Nanobody design against a ClpX-type ZB domain-containing protein

The nanobody covered a surface of a bacterial ClpX-type ZB domain-containing protein where tryptophans lay among acidic loop residues and the polar side chains of nearby strands. All structures and outcomes here came from a structure prediction model rather than from measurement, and real binding may differ.

Target sequence: MNSPNEDDWRITGQEKYLDGAVLELREYFPPSAEWEHDHCEFCWSKFCRSNEAECLHEGYVTEDGKHWICSNCFKDFQDRFHFSLKQI

Starting nanobody: QVQLVESGGGLVQAGGSLRLSCAASGFIEHIIVYNWFRRAPGKEREFVAAIDVGNGKTFYTDSVQGRFTISRDHAKNTVSLQMNSLRPEDTAVYYCAAKEYLNGRSRIYWGQGTRVTVSA

Modelled complex:
Amino acid sequence: MNSPNEDDWRITGQEKYLDGAVLELREYFPPSAEWEHDHCEFCWSKFCRSNEAECLHEGYVTEDGKHWICSNCFKDFQDRFHFSLKQI
Amino acid sequence: QVQLVESGGGLVQAGGSLRLSCAASGFIEHIIVYNWFRRAPGKEREFVAAIDVGNGKTFYTDSVQGRFTISRDHAKNTVSLQMNSLRPEDTAVYYCAAKEYLNGRSRIYWGQGTRVTVSA
Repeated sequence: MNSPNEDDWRITGQEKYLDGAVLELREYFPPSAEWEHDHCEFCWSKFCRSNEAECLHEGYVTEDGKHWICSNCFKDFQDRFHFSLKQI
Repeated sequence: QVQLVESGGGLVQAGGSLRLSCAASGFIEHIIVYNWFRRAPGKEREFVAAIDVGNGKTFYTDSVQGRFTISRDHAKNTVSLQMNSLRPEDTAVYYCAAKEYLNGRSRIYWGQGTRVTVSA
């Protein structure tokens, strides 16, 4: 795409820990019972297990499981952050 | 823990103004950005405005650019949204949110929301 997000509210320094990240598309499961949800690293959309309309049930996650990225932000930032996909 | 409490919502006629406030309390030393989001009836939550804590840079969604102003009072730990030239399509519940970055992890804290109704 020829329109990079130069001044995007979603970018808050994530380059320090996400540049070049290898991501995997996964169904969302929290790491423990007291971990109710996560948020997209860029747009803050919610990942959770509930059937609420606003909950995302899948997304792209880093190999260490700590950072979740929704499909829209993956598409928007894949080139800027040099994301690659782990193949099944 | 970080707690965010919005206030200042209400009913206003189109063309009017309203000022929302977000009081931040708790362990706020690691907050890096404050956002306002809104949710109109039957719609998904959308981004409205943001302010970077470190450098004060602001961002706005296109539909509010030039009408809304986000600002931060460092001494009072408050973030405000001045909303001018209001339109009926600005009717929504407005949410304050904050991103904390600490020890390699991000966390998002949300306020309860404050209702804004803009009548024709």

Residues are numbered sequentially along each chain, without an antibody scheme. At the start, target Trp44 was surrounded by binder Val33 and Asn35 of CDR1, Ala97, Lys99 and Ile108 of CDR3, and framework Phe37 and Trp110. Target Trp9 lay against binder Phe37, Phe47 and Phe59. Binder Arg39 and Lys57 formed salt bridges with target Glu54 and Asp7, respectively. Each candidate was made from the working design, meaning the best one up to that point.

1. The first candidate had histidine in place of Phe59 in CDR2, with phenylalanine in place of Tyr101 and aspartate in place of Asn103 in CDR3. Phe59 had rested on target Asp7, Asp8 and Trp9, and Tyr101 on target Tyr17, while Asn103 had no lasting partner. The modelled interface improved, and all three edits were carried forward. His59 kept target Asp7 and Trp9, Phe101 kept target Tyr17, and Asp103 stayed free. Binder Arg107 now lay against target Trp35, which may have helped, but no single edit could be credited.

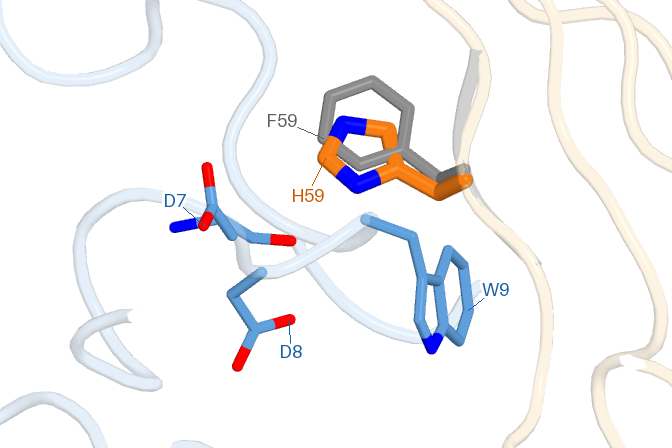
Histidine in place of Phe59 near target Asp7, Asp8 and Trp9, with the old side chain gray, the new one orange and target residues blue. In every panel, a dashed line is a polar contact in that particular model; the text follows the consensus of the predictions, so the two can differ.

2. Isoleucine went in place of Asn35, which had touched target Trp44, and tyrosine in place of both His59 and Arg107, the partners of target Asp7 and Trp9 and of target Trp35. This candidate was a far poorer predicted binder and was dropped. It could not be placed reliably on the target, so the cause remained open.

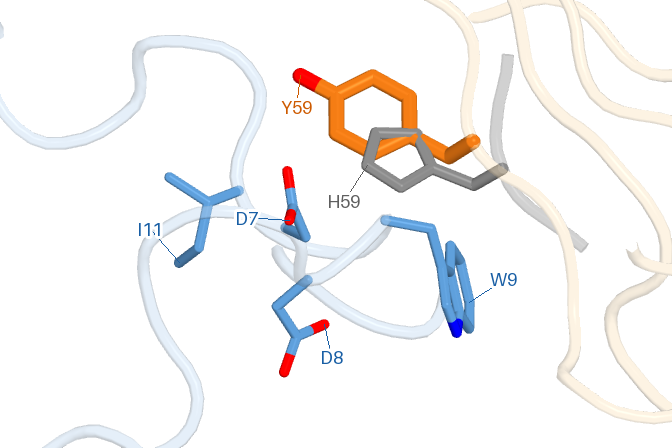
Tyrosine in place of His59, with target Asp7, Asp8, Trp9 and Ile11.

3. CDR3 received phenylalanine in place of Lys99 and asparagine in place of Gly104. Lys99 had lain along target Trp44 and hydrogen-bonded to target Thr12 and the Glu41 backbone, while Gly104 had grazed target His67. The pair was predicted to diminish binding sharply and was not kept. No dependable complex emerged, but a phenyl ring cannot replace lysine's hydrogen bonds, which made position 99 a plausible cause.

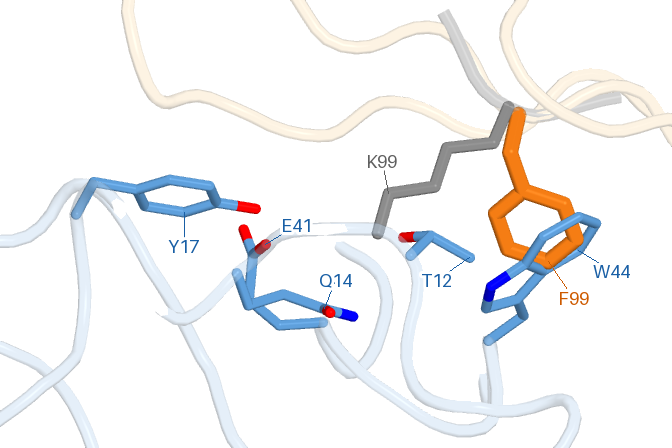
Phenylalanine in place of Lys99, overlaid on the earlier pose near target Thr12, Glu41 and Trp44.

4. This candidate carried tryptophan in place of Asn35, arginine in place of Lys57 in CDR2 and phenylalanine in place of Ala98 in CDR3. Asn35 had sat against target Trp44, whereas Lys57 and Ala98 had only brushed target Glu6 and Trp44, respectively. It underperformed badly in silico and was set aside. Its position on the target was uncertain; two large rings may have crowded the space around target Trp44.

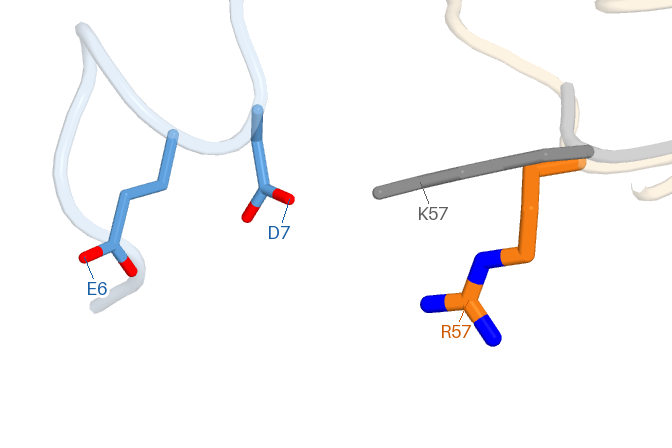
Arginine in place of Lys57, overlaid on the earlier pose near target Glu6 and Asp7.

5. The edits were tyrosine in place of Lys57, leucine in place of Ala98 and histidine in place of Lys99. The first two residues had skimmed target Glu6 and Trp44, and Lys99 had engaged target Thr12, Glu41 and Trp44. The combination was predicted to be very harmful and was discarded. The model settled on no clear arrangement. Histidine, shorter than lysine and mostly neutral, may have been unable to reach the same partners.

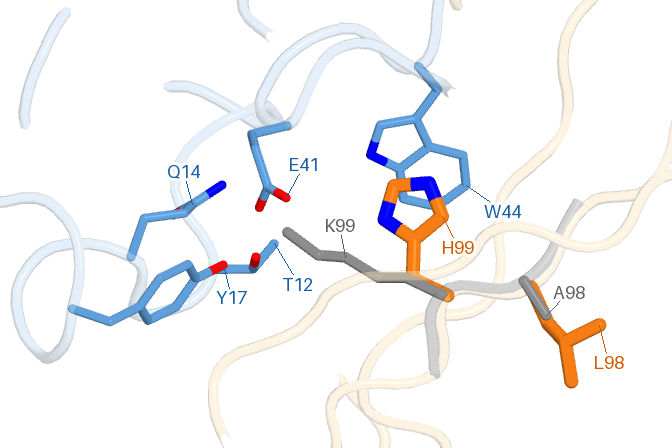
Histidine in place of Lys99 and leucine in place of Ala98, overlaid on the earlier pose near target Thr12, Glu41 and Trp44.

6. Alanine was put in place of Val33, phenylalanine in place of His59 and aspartate in place of Glu100 in CDR3. Val33 had touched target Thr12 and Trp44, His59 target Asp7 and Trp9, and Glu100 nothing consistently. The modelled interface deteriorated, so the working design stood. Phe59 met target Asp8 and Trp9, and Asp100 remained free. Ala33 scarcely reached valine's partners and binder Trp110 lost its packing against target Trp44, suggesting a looser fit around that ring.

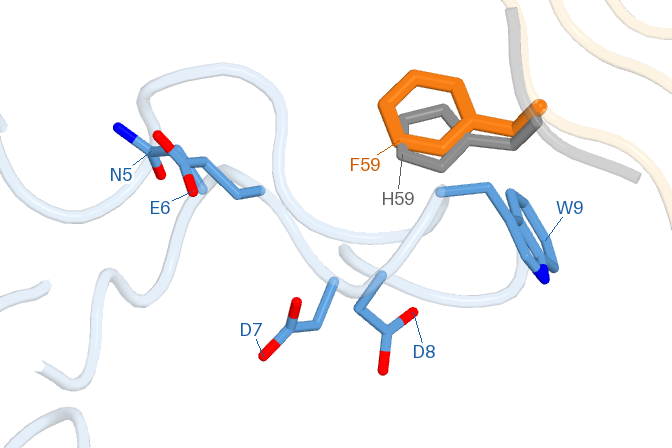
Phenylalanine in place of His59, with target Asp7, Asp8 and Trp9.

7. Tyrosine in place of Asn35 came with valine in place of Ile108. Both old residues had flanked target Trp44, and Ile108 had also met target His39. Predicted binding diminished greatly, and neither edit was retained. Without a trustworthy complex, crowding by the tyrosine was only a possible explanation.

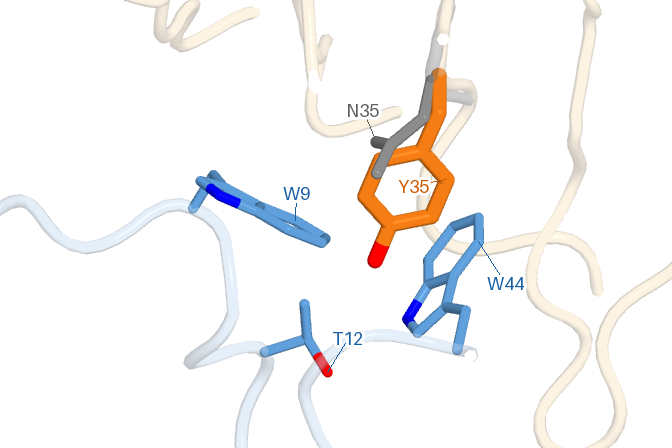
Tyrosine in place of Asn35, overlaid on the earlier pose near target Trp9, Thr12 and Trp44.

8. Alanine in place of Val33 was paired with glutamine in place of Ile108. Val33 had covered target Thr12 and Trp44, and Ile108 target His39 and Trp44. The candidate fell far below the working design in silico and was dropped. It had no well-defined placement, perhaps because both edits removed nonpolar surface from beside the same tryptophan.

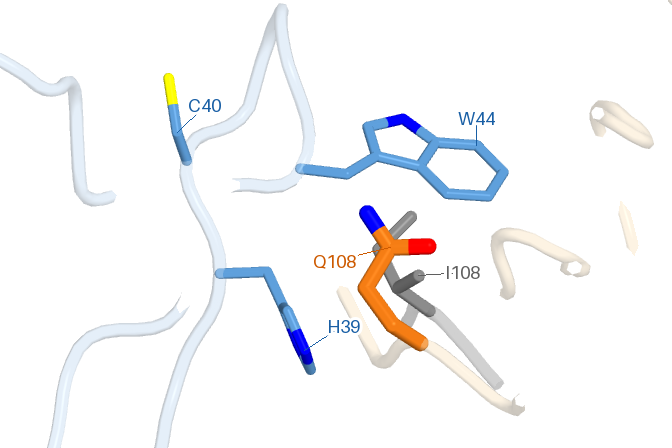
Glutamine in place of Ile108, with target His39, Cys40 and Trp44.

9. Asparagine went in place of Val33, a neighbour of target Thr12 and Trp44, and leucine in place of Ala97, which also adjoined target Trp44. The result was a much poorer predicted binder and was not kept. New contacts could not be assigned with confidence. Added polarity at position 33, added bulk at 97, or both may have spoiled the fit.

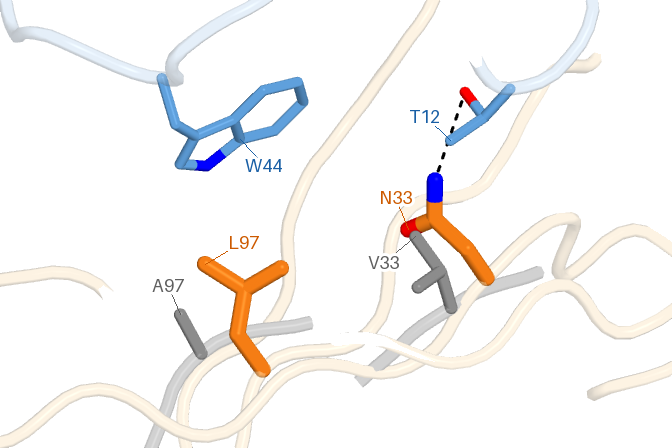
Asparagine in place of Val33 and leucine in place of Ala97, with target Thr12 and Trp44.

10. CDR3 took histidine in place of Arg105 and isoleucine in place of Ser106. Arg105 had leaned on target Trp35 and Lys66, and Ser106 had hydrogen-bonded to target Tyr17 and Glu41. The edits were predicted to be severely harmful and were discarded. No reliable binding geometry was found, though loss of the serine hydroxyl was a reasonable suspect.

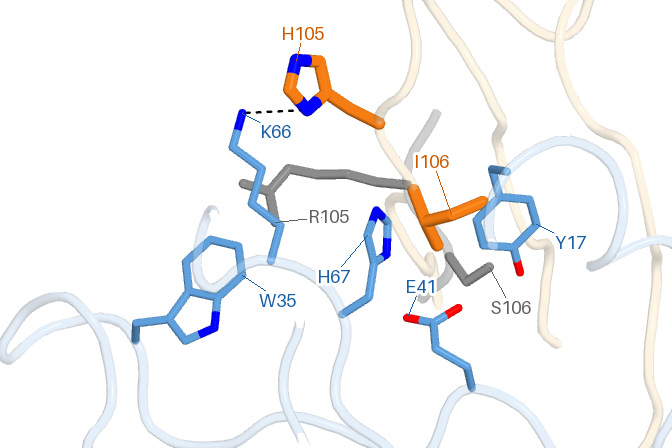
Isoleucine in place of Ser106 and histidine in place of Arg105, with target Tyr17, Trp35, Glu41 and Lys66.

11. This candidate had arginine in place of Asn35, asparagine in place of Gly104 and threonine in place of Ser106. Asn35 had touched target Trp44, Gly104 had grazed target His67, and Ser106 had bonded to target Tyr17 and Glu41. The edits were predicted to boost binding and entered the working design. Arg35 lay against target Trp9 and Trp44 and hydrogen-bonded to the backbones of target Trp9 and Phe42. Asn104 bonded to target Asp64 and His67, while Thr106 kept the bond to target Glu41 and packed against it and Tyr17. Binder Ile32 reached target Gln14, and binder Lys99 switched a bond from target Thr12 to Tyr17. Arginine probably suited the site because it can lie along aromatic rings while donating hydrogen bonds to carbonyls, though its contribution was not isolated.

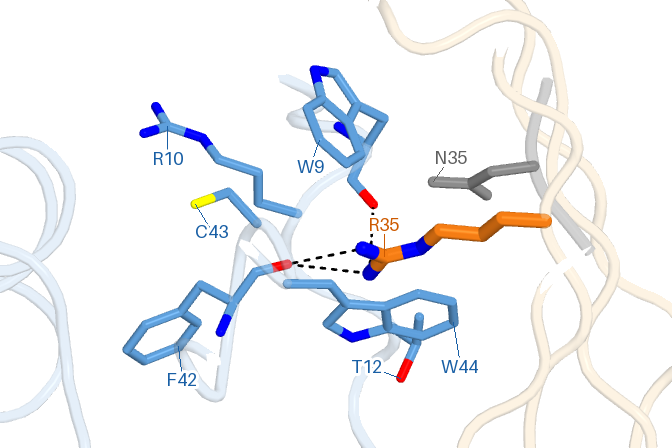
Arginine in place of Asn35, with target Trp9, Phe42 and Trp44.

12. Phenylalanine was put in place of His59, which had rested on target Asp7 and Trp9, and valine in place of Arg107, by now only in glancing contact with target Trp35. The candidate outperformed the working design in silico and replaced it. Phe59 spanned target Asp7, Asp8 and Trp9, and Val107 had no regular partner. Binder Lys99 regained target Thr12 but lost its hydrogen bond and salt bridge to target Glu41, and binder Ile32 left target Gln14. Broader coverage by Phe59 may have helped, but candidates 1 and 6 showed that phenylalanine did not always accompany the better result.

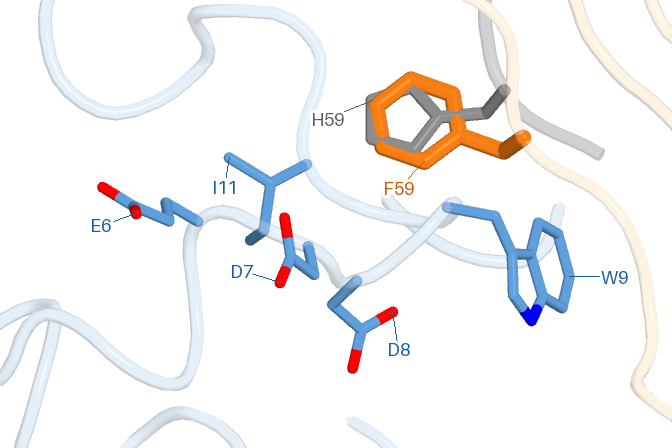
Phenylalanine in place of His59, with target Asp7, Asp8, Trp9 and Ile11.

13. Isoleucine in place of Ala98 came with valine in place of Arg105. Their contacts had been faint, Ala98 with target Trp44 and Arg105 with target Trp35, Lys66 and His67. This was a poorer predicted binder, and the working design stayed. Ile98 still only brushed target Trp44, Val105 had no stable contact, and binder Trp110 gained packing against target His39. These small shifts did not explain the decline.

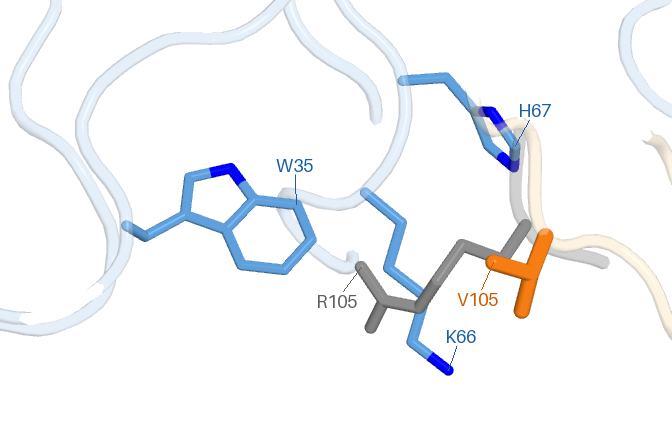
Valine in place of Arg105, with target Trp35, Lys66 and His67.

14. The edits were glutamine in place of Val33, asparagine in place of Arg35 and tryptophan in place of Lys99. All three old residues had bordered target Trp44. Val33 had also touched target Thr12, Arg35 had bonded to the target backbone at Trp9 and Phe42, and Lys99 to target Thr12 and Tyr17. Predicted binding diminished steeply, and the candidate was dropped. It lacked a credible pose, possibly because both long, positively charged donors were gone.

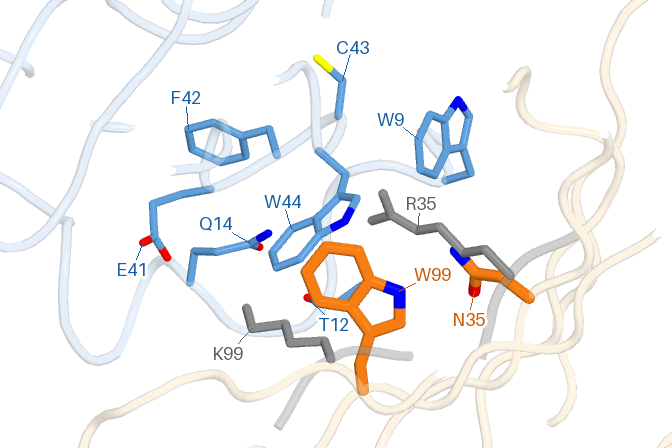
Tryptophan in place of Lys99 and asparagine in place of Arg35, with target Trp9, Thr12, Phe42 and Trp44.

15. Leucine went in place of both Val33 and Lys57, and arginine in place of Lys99. Val33 had met target Thr12 and Trp44, Lys57 had formed a salt bridge with target Asp7, and Lys99 had engaged target Thr12, Tyr17 and Trp44. The modelled interface deteriorated greatly, and nothing was retained. Leu33 and Arg99 kept the old partners, Arg99 added a salt bridge to target Glu41, and binder Arg105 met target Lys66. However, Leu57 lost target Asp7, and binder Phe59 and Thr106 lost packing against target Asp8 and Glu41, respectively. The missing charge at 57 or extra bulk near target Trp44 may have outweighed the gains.

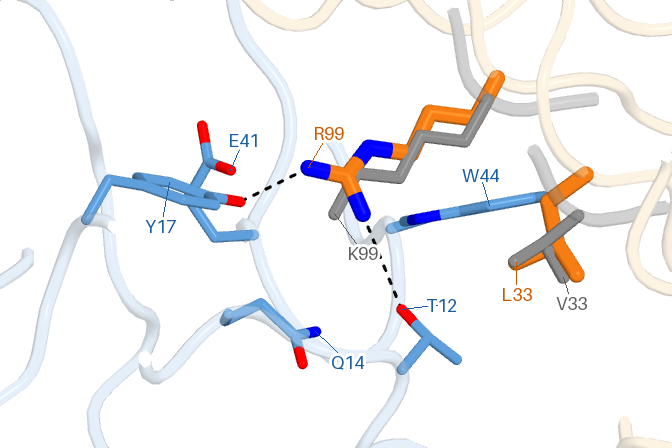
Arginine in place of Lys99 and leucine in place of Val33, with target Thr12, Tyr17, Glu41 and Trp44.

16. This candidate carried asparagine in place of Arg35, glycine in place of Asn104 and valine in place of Ile108. Arg35 had engaged target Trp9, Phe42 and Trp44, Asn104 target His67, and Ile108 target His39 and Trp44. It underperformed by a wide margin in silico and was set aside. Asn35 reached only target Trp44, Gly104 kept just the backbone bond to target His67, and Val108 held isoleucine's partners. Binder Lys99 traded target Tyr17 for the Glu41 backbone, and binder Arg105 touched target Lys66. The lost side-chain hydrogen bonds, particularly arginine's, seemed the likeliest cause.

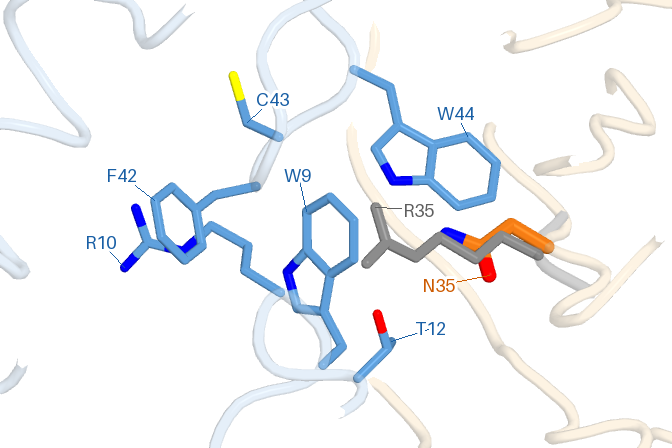
Asparagine in place of Arg35, with target Trp9, Phe42 and Trp44.

17. Lysine was put in place of Arg35, tyrosine in place of Phe101 and leucine in place of Ile108. Arg35 had linked target Trp9, Phe42 and Trp44, Phe101 had touched target Tyr17, and Ile108 target His39 and Trp44. The set was predicted to be harmful and was not kept. All three new residues preserved the packing, but Lys35 bonded only to the target Trp9 backbone, and binder Trp110 lost its bond to target His39. Binder Lys99 exchanged target Thr12 for Glu41, and binder Asn104 regained target Asp64. Lysine's single amine may have been unable to bridge carbonyls as arginine's broad head did.

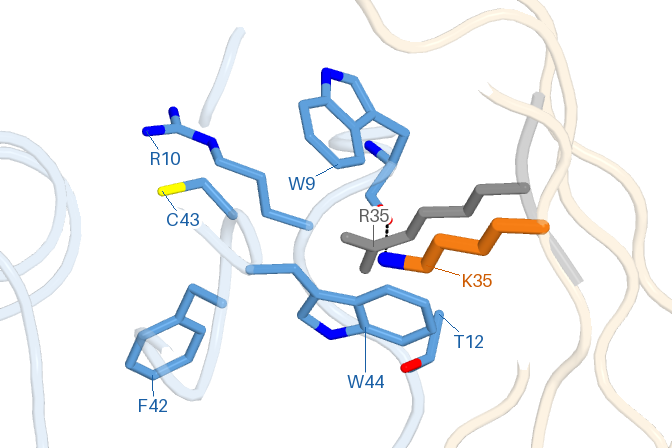
Lysine in place of Arg35, with target Trp9, Phe42 and Trp44.

18. Lysine in place of Phe59 was paired with asparagine in place of Lys99. Phe59 had covered target Asp7, Asp8 and Trp9, and Lys99 had run along target Trp44 to bond with Thr12 and Tyr17. The candidate was a far poorer predicted binder and was discarded. Its placement was unresolved. Losing the ring at 59 or the reach and charge at 99 could have been responsible.

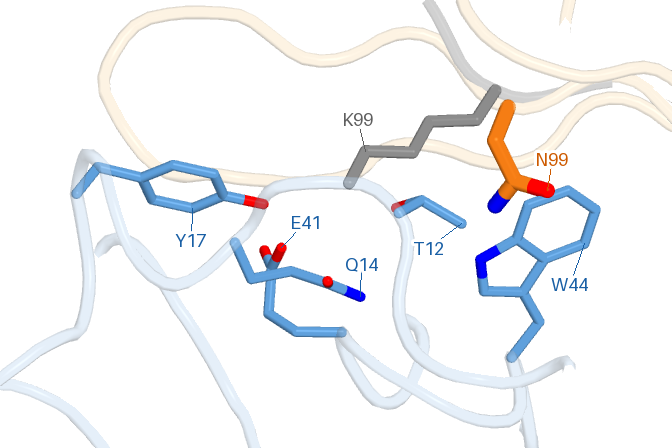
Asparagine in place of Lys99, overlaid on the earlier pose near target Thr12, Tyr17 and Trp44.

The best design overall was candidate 12, a far better predicted binder than the start, with a confidently modelled interface. It differed from the starting nanobody in having Arg35, Phe101, Asp103, Asn104, Thr106 and Val107.

Final nanobody: QVQLVESGGGLVQAGGSLRLSCAASGFIEHIIVYRWFRRAPGKEREFVAAIDVGNGKTFYTDSVQGRFTISRDHAKNTVSLQMNSLRPEDTAVYYCAAKEFLDNRTVIYWGQGTRVTVSA

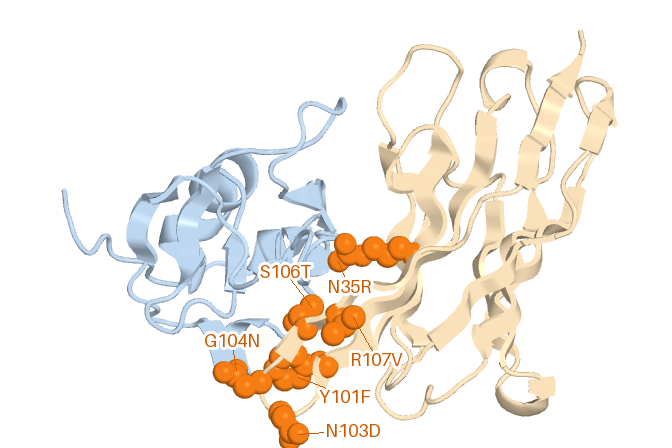
The whole final complex, with the target pale blue, the binder pale orange and side chains that differ from the start as orange spheres.

The predictions favored a binder that fitted closely around target Trp44 and Trp9. Compact nonpolar side chains at binder positions 33, 97 and 108 joined Phe37 and Trp110 around the former, and binder phenylalanines 37, 47 and 59 covered the latter. Binder Arg35 touched both rings while bonding to the target backbone, and binder Lys99 lay along target Trp44 to reach Thr12 and Tyr17.

Around this core, the favored design had an aromatic ring at 101 for target Tyr17, an amide at 104 for target His67 and a hydroxyl at 106 for target Glu41. Positive charges at binder positions 39 and 57 met target Glu54 and Asp7. The predictions disfavored every candidate that replaced Val33, Ala97, Lys99 or Ile108, enlarged Ala98, put an aromatic or branched nonpolar residue at 35, or gave up Arg35 once it was present. Since edits always came in groups, these preferences described combinations and did not establish the effect of any one residue.